Researcher: The target is a four helix bundle protein from Bacteroidota, possibly one domain of it: MTFEFSLKIIALSEELRAIHKYEMASQIFRSGTSIGANIMEAQNAESKADFIYKFKRSAKESDEFHYWLKLCEASDLHPNPSKEVHSELRSISLIISKIISSSKKG

The starting minibinder is: MSREELFEEFGELVLEAIQGFYGRFIEKGEDSLSPEEKEELIEAVEALEDFAELMEEEGLEELAEQARELARRIREVLRRQ

Folding the sequences together gives this model.
């Protein structure tokens, strides 16, 4: 479980709640923490297809989390995510993509 | 907390997932692999080598070596088939 990344997601979610953006806070928390959770589940996958599926789910959550971050940046009424969070997400997405693309099914 | 430390933590999680899933094939010993299982292990070796290259590019040489060692162990299983 990626502890430090999760702490940054929690902090962003708390900032959004402090300015009453509860739905966005909830979506950021859910999608962000799901990235690592799906990778953790992959180690217990029952088949190669299930293993890759869990990585694909992680990639989907990464794309959704990225979308929410873009919305935060586009609005003067939301806290701006740190450049560090964007960099970490890009690095995380790159790792996930490498595993998926090395599969002939991915 | 530096970016490299956080990237390293996620890389460790991914490698752990790969080890957890594919480790049973390394430990099978005498069992023959189906053609499908062989193809899956070949793909796993390729994924691990791509992962190792990415880790090395990011300065995470220890993770890269761990990934290459896992790939080597999987190749040994394949050679015995």
């Amino acid at each position: 479980m990626t502890f430090e990344f999760s702490l940054k997601i929690i902090a962003l979610s708390e900032e959004l709640r402090a300015i009453h953006k509860y739905e966005m806070a909830s979506q950021i928390f859910r999608s962000g923490t799901s990235i690592g959770a799906n990778i953790m589940e992959a180690q217990n996958a029952e088949s190669k297809a299930d293993f890759i599926y869990k990585f694909k789910r992680s990639a989907k959550e990464s794309d959704e989390f990225h979308y929410w971050l873009k919305l935060c940046e586009a609005s003067d009424l939301h806290p701006n995510p740190s450049k560090e969070v964007h960099s970490e997400l890009r690095s995380i997405s790159l790792i996930i993509s490498k595993i998926i693309s090395s599969s002939k099914k991915g | 907390m530096s970016r490299e430390e956080l990237f390293e933590e996620f890389g460790e999680l991914v490698l752990e997932a790969i080890q957890g899933f594919y480790g049973r094939f390394i430990e099978k010993g005498e069992d023959s692999l189906s053609p499908e299982e062989k193809e899956e292990l070949i793909e796993a070796v390729e994924a691990l080598e791509d992962f190792a290259e990415l880790m090395e590019e990011e300065g995470l040489e220890e993770l890269a070596e761990q990934a290459r060692e896992l790939a080597r162990r999987i190749r040994e299983v394949l050679r015995r088939q």

Modeller: Every structure and binding outcome here is a computed prediction, not a measurement.

Researcher: The first candidate has A47I, in the binder's second helix, where Ala47 only grazes the target's Ile99 and Ser102. How does it fare?

Modeller: It outperforms the starting design in silico and is kept. Ile47 rests against both residues, and the binder's Asp50 gains packing against Ser102. The larger hydrophobic side chain probably fills space that alanine leaves empty.

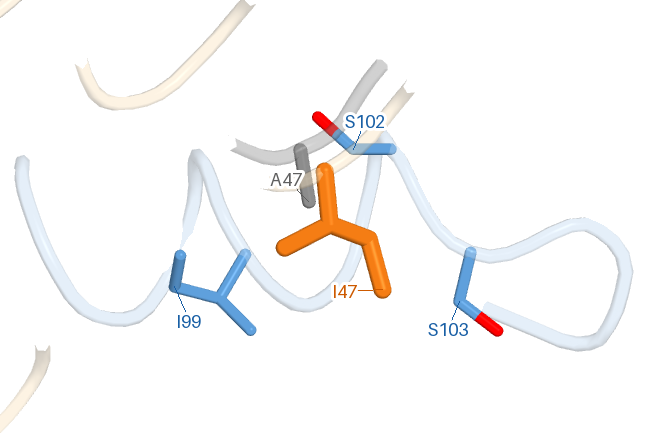
The binder's A47I near target Ile99, Ser102 and Ser103, with the old side chain gray, the new one orange and target residues blue. Only one of the repeated predictions is pictured each time, with dashes for its possible hydrogen bonds; the description keeps to bonds found in a majority of the models.

Researcher: What about L6I with E46R? Leu6, in the first helix, touches the target's Glu4, Phe5 and Glu88. Glu46, in the second, just brushes its Ser102 and Lys104.

Modeller: The pair comes out far ahead in the prediction, so both carry forward. Ile6 keeps leucine's partners and adds the target's Ile92. Arg46 hydrogen-bonds to the backbone of Ser102 and lies along Lys105. Extra hydrophobic contact and arginine's long-reaching hydrogen-bond donor could each help, but neither mutation appears alone.

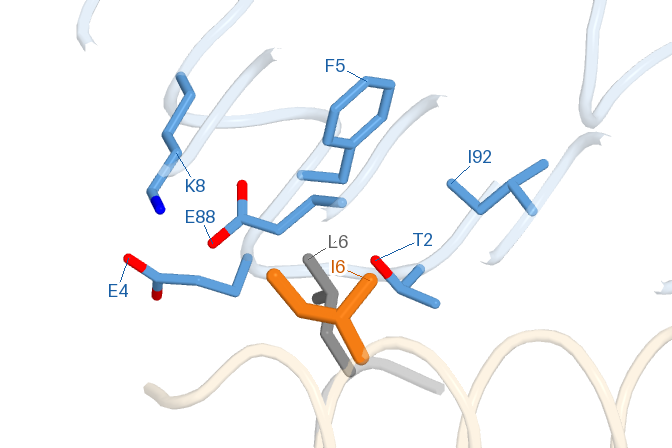
L6I among target Glu4, Phe5, Glu88 and Ile92.

Researcher: Val14, in the first helix, sits against the target's Phe55, Ile95 and Ile99. What does V14L do?

Modeller: It is expected to reduce affinity sharply relative to the best design so far. The prediction finds no reliable binding arrangement, so there are no new contacts to read. Leucine is also hydrophobic but reaches farther, and may not fit this patch.

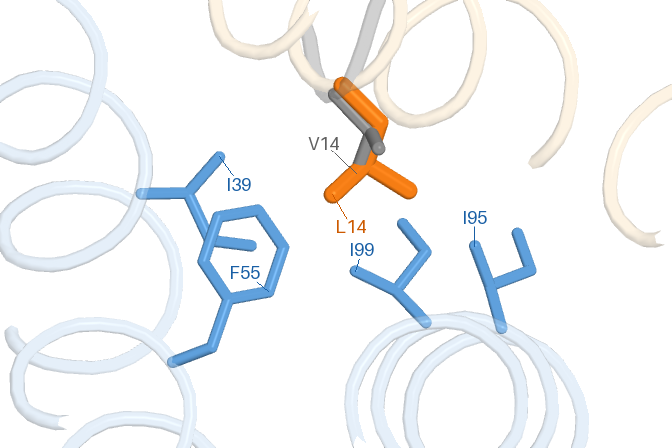
V14L with target Ile39, Phe55, Ile95 and Ile99.

Researcher: Take R46W with L54Q. Arg46 has its bond to the target's Ser102 backbone, while Leu54, farther along the second helix, contacts target Leu94, Ile95 and Lys98.

Modeller: This candidate underperforms by a wide margin in silico. Trp46 leans on the target's Lys105 and Gly106 without that hydrogen bond. Gln54 bonds to the Leu94 backbone and still touches Ile95 and Lys98, but brings a polar amide onto a largely greasy surface. Either change could be responsible.

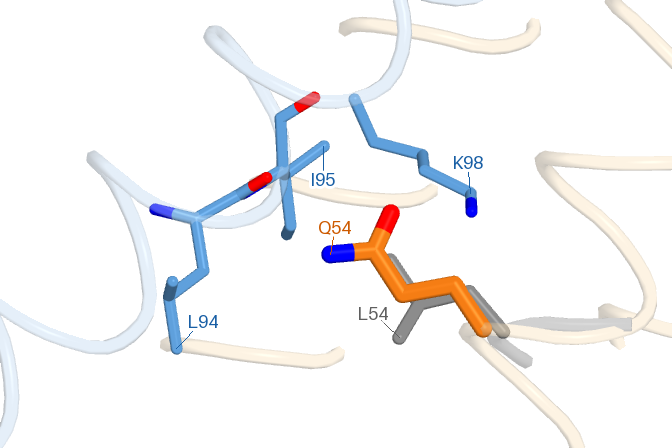
L54Q beside target Leu94, Ile95 and Lys98.

Researcher: And F21H? In the first helix, Phe21 contacts the target's Gln43, Ala45, Ser47, Lys48 and Phe51, and makes a backbone-to-backbone hydrogen bond with Gln43.

Modeller: The prediction puts it far behind. His21 keeps the backbone bond and adds one to the Ala45 backbone, but stops packing against Gln43 and Lys48. A smaller, more polar ring probably covers this site less well, and the added bond does not appear to compensate.

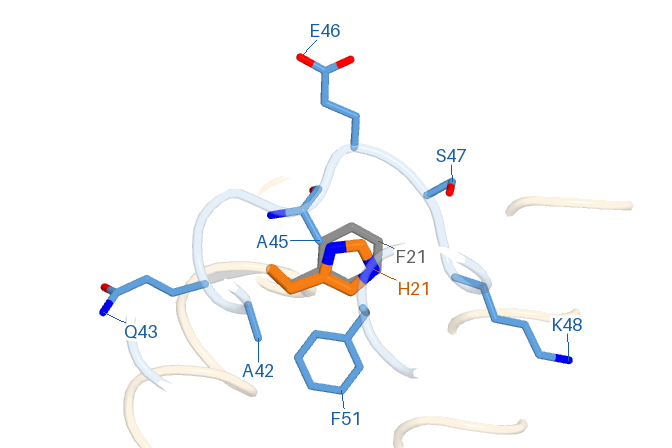
F21H with target Gln43, Ala45, Ser47, Lys48 and Phe51.

Researcher: Phe10, also in the first helix, nestles among the target's Ile35, Ile39, Ile92, Ile95 and Ile96. How does F10Q compare?

Modeller: Predicted affinity drops. Gln10 touches the target's Thr2, Ser91 and Ile92 and hydrogen-bonds to the backbones of Glu88 and Ile92, leaving the other isoleucines behind. The binder's Ile6 loses contacts too. A polar side chain seems a poor trade for a ring in this hydrophobic cluster.

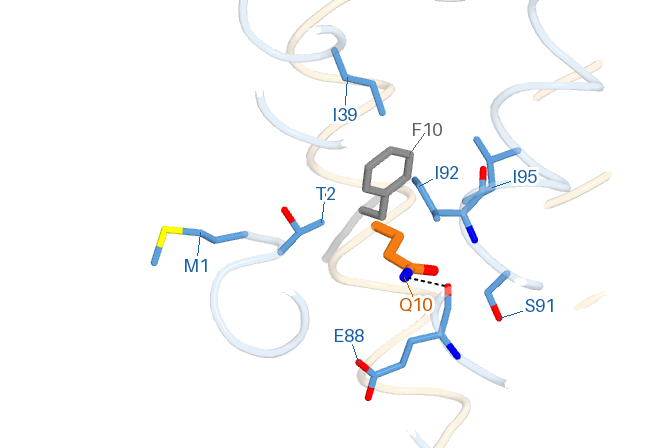
F10Q near target Thr2, Ile39, Glu88, Ser91 and Ile92.

Researcher: What happens with F21S, replacing the ring that spans the target from Gln43 to Phe51?

Modeller: It underperforms heavily in silico. Ser21 hydrogen-bonds to the backbones of Gln43 and Ala45, as histidine does, but packs only against Phe51. Both results suggest that broad nonpolar coverage matters more here than an extra hydrogen bond.

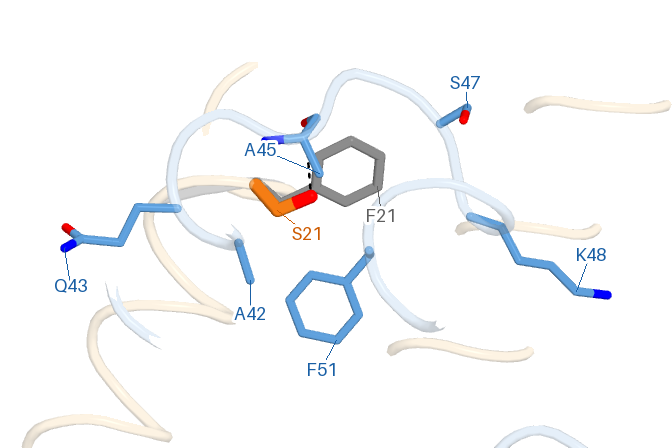
F21S alongside target Gln43, Ala45, Lys48 and Phe51.

Researcher: Consider L13W with D50Y. Leu13, in the first helix, meets the target's Met1, Gly36, Ile39 and Met40. Asp50 hydrogen-bonds to its Ser102 and forms a salt bridge with its Lys105.

Modeller: Together they are expected to reduce affinity greatly, and no dependable complex emerges. Tryptophan may be too bulky against the target helix at Gly36, and tyrosine gives up the charge that pairs with Lys105. The two effects cannot be separated.

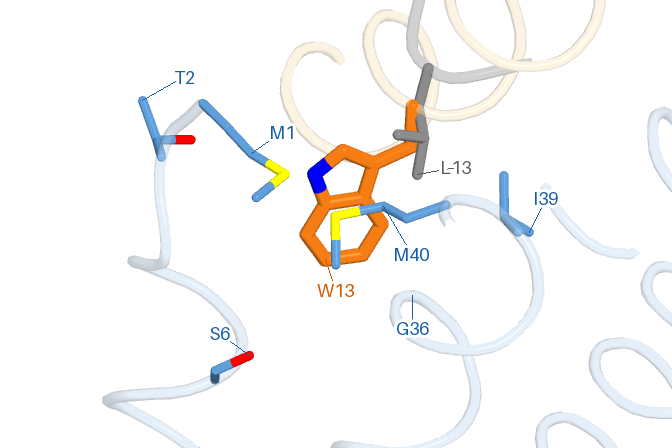
L13W with target Met1, Gly36, Ile39 and Met40.

Researcher: How about F7Y with E43H? Phe7, in the first helix, lies against the target's Ser91 and Ile95. Glu43, in the second, forms a salt bridge with its Lys48.

Modeller: That candidate comes out behind in the prediction. Tyr7 keeps the same partners. His43 touches the target's Lys48 and Ser103 and bonds to the Ser103 backbone, but the salt bridge is gone. Losing the charge pair is a plausible cost, though the tyrosine may contribute.

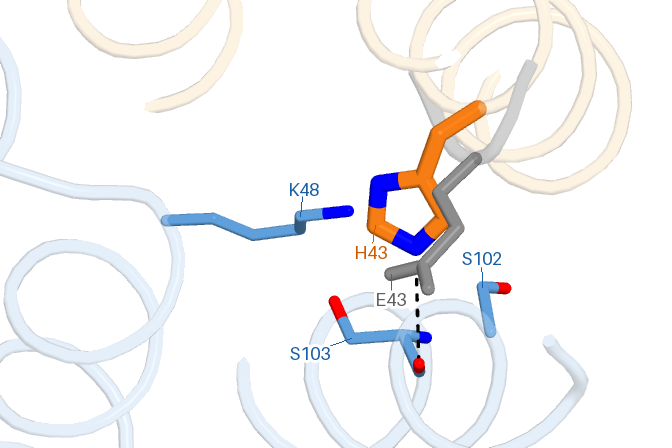
E43H near target Lys48, Ser102 and Ser103.

Researcher: F10Y adds a hydroxyl to the ring among the target's isoleucines. What is the result?

Modeller: It is about level in silico with the best design so far, which keeps Phe10. Tyr10 retains the target's Ile39 and Ile92 and gains Phe5, while losing Ile35, Ile95 and Ile96. The binder's Glu9 adds hydrogen bonds to target Thr2 and the Phe5 backbone. Gains and losses may roughly cancel, with the ring preserving packing that glutamine cannot.

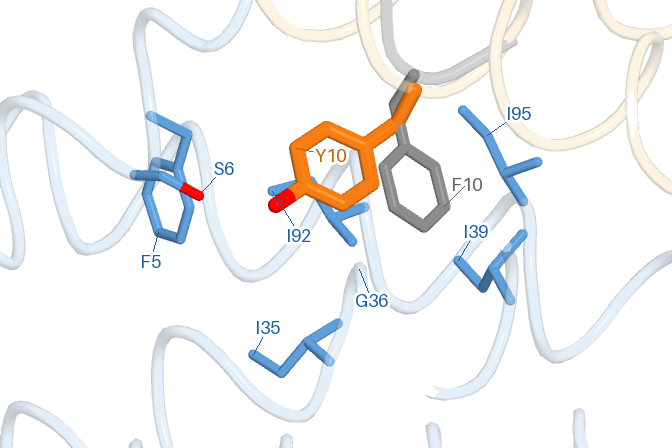
F10Y among target Phe5, Ile35, Ile39, Ile92 and Ile95.

Researcher: Then V14Q with E43F? These replace the valine against the target's Phe55, Ile95 and Ile99, and the glutamate paired with its Lys48.

Modeller: Expected affinity falls steeply. Gln14 keeps valine's partners and adds Ile39, while Phe43 contacts the target's Lys48, Ile52 and Ser103 without a salt bridge. The binder's Phe10 also loses target Ile95 and Ile96. Burying an amide and removing a charge pair could both cost more than the added contacts return.

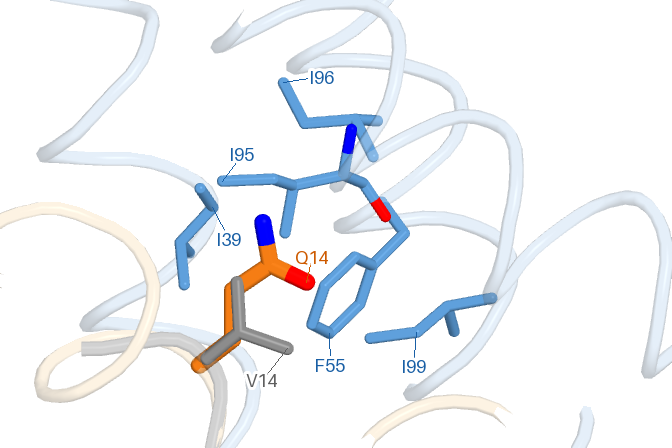
V14Q with target Ile39, Phe55, Ile95 and Ile99.

Researcher: Another candidate combines F7Y and E9Y, both in the first helix. Phe7 touches the target's Ser91 and Ile95, and Glu9 its Thr2.

Modeller: It lands far behind in the prediction. Tyr7 hydrogen-bonds to Ser91 but leaves Ile95, and Tyr9 still touches Thr2. The binder's Phe10 again parts from target Ile95 and Ile96, so weaker packing there may be the cause. Both candidates with F7Y fall behind, but each has another mutation, so its share is unknown.

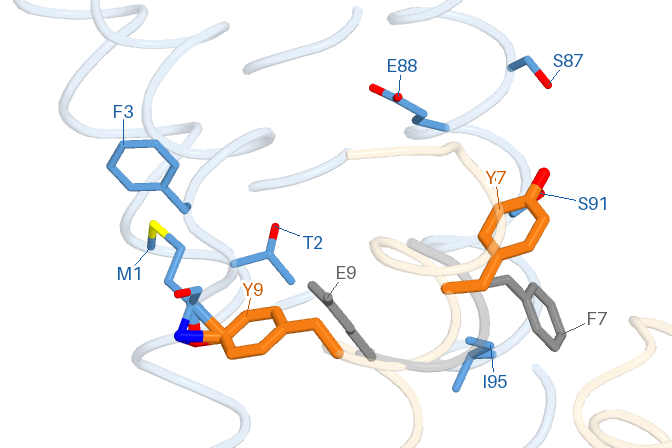
F7Y and E9Y near target Thr2, Ser91 and Ile95.

Researcher: What about F10W, at the phenylalanine that contacts the target's Ile35, Ile39, Ile92, Ile95 and Ile96?

Modeller: This mutation is expected to enhance affinity, and it joins the best design so far. Trp10 keeps Ile35, Ile39 and Ile92, exchanging Ile95 and Ile96 for Phe5 and Gly36. The binder's Met1 also engages target Phe5 and Glu88, though some contacts elsewhere lapse. The broad ring may suit the space beside Gly36, which has no side chain. With glutamine behind and tyrosine level, this site appears to favor a large aromatic surface.

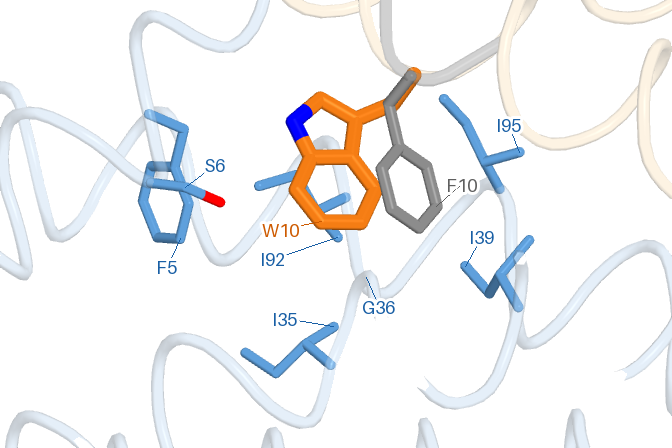
F10W among target Phe5, Ile35, Gly36, Ile39 and Ile92.

Researcher: How does L54I do? Leu54 lies across the target's Leu94, Ile95 and Lys98.

Modeller: It strongly underperforms the Trp10 design in silico. Ile54 reaches only Lys98, and the binder's Met1 loses its hold on target Phe5 and Glu88. Isoleucine branches closer to the backbone, which probably keeps it from Leu94 and Ile95 despite having leucine's size. The contacts do not explain the distant change at Met1.

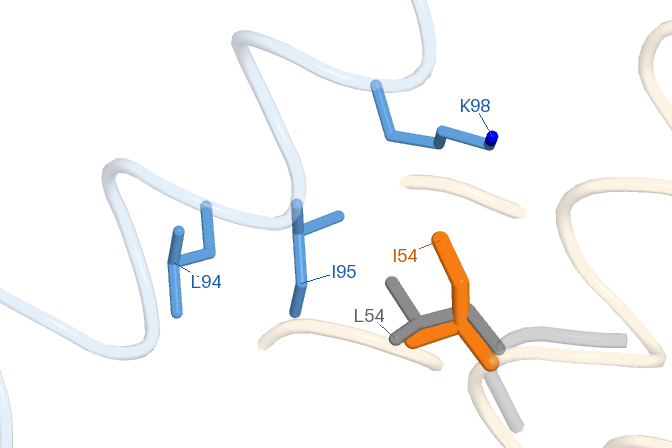
L54I beside target Leu94, Ile95 and Lys98.

Researcher: Glu12, in the first helix, makes only glancing contact with the target's Met1. What does E12F do?

Modeller: Predicted affinity is essentially unchanged, and Glu12 stays. Phe12 does settle against that methionine, but a contact with the chain's tip, at the edge of the interface, probably adds little.

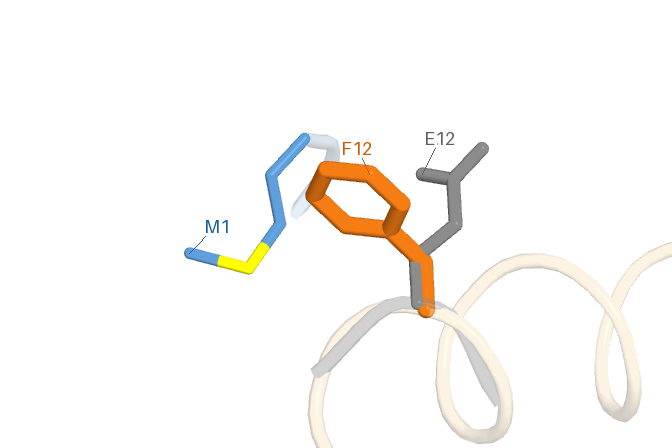
E12F next to target Met1.

Researcher: And F21K, replacing the ring against the target's Gln43, Ala45, Ser47, Lys48 and Phe51?

Modeller: It comes out far behind, with no trustworthy placement on the target in the prediction. Like histidine and serine, lysine lacks phenylalanine's nonpolar ring, which is the likely shared problem. Its positive charge might also be unwelcome near Lys48.

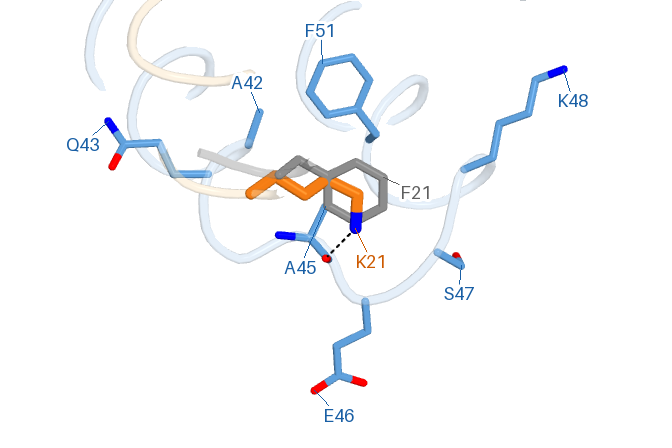
F21K with target Gln43, Ala45, Ser47, Lys48 and Phe51.

Researcher: Which design is best overall?

Modeller: The one carrying L6I, F10W, E46R and A47I. It far outperforms the start in silico, and its interface is predicted with confidence. Its sequence is: MSREEIFEEWGELVLEAIQGFYGRFIEKGEDSLSPEEKEELIEAVRILEDFAELMEEEGLEELAEQARELARRIREVLRRQ

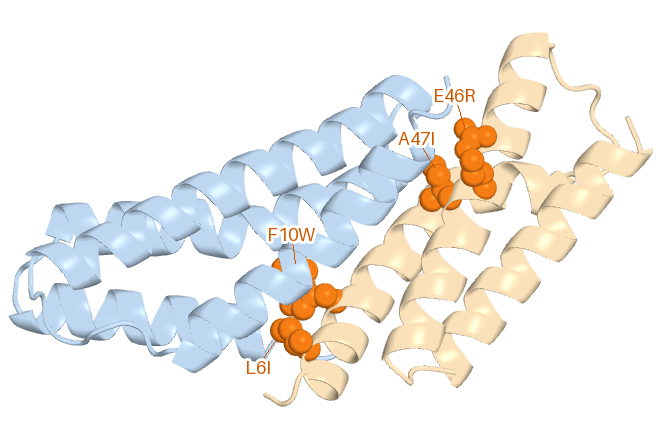
The whole final complex, with the target pale blue, the binder pale orange and side chains that differ from the start as orange spheres.

Researcher: So what does this target want from a binder?

Modeller: The predictions favor a closely fitted hydrophobic core. On the binder's first helix, that means a large aromatic at position 10, tryptophan being the best tried, against the target's Phe5, Ile35, Gly36, Ile39 and Ile92. They favor compact valine at 14 against target Phe55, Ile95 and Ile99, and phenylalanine at 21 beside target Lys48 and Phe51. On the second helix, they prefer isoleucine over alanine at 47, facing target Ile99, and leucine at 54, reaching target Leu94 and Ile95.

Evidence from paired mutations is less certain. It supports the binder's Ile6 and Arg46 together, keeping Phe7, Glu9 and Leu13, and keeping the acidic Glu43 and Asp50 near the target's lysines. The predictions argue against small or polar replacements at 21, glutamine at 10, and treating similar hydrophobic residues as interchangeable at 14 or 54. Extra hydrogen bonds do not appear to repay lost core packing.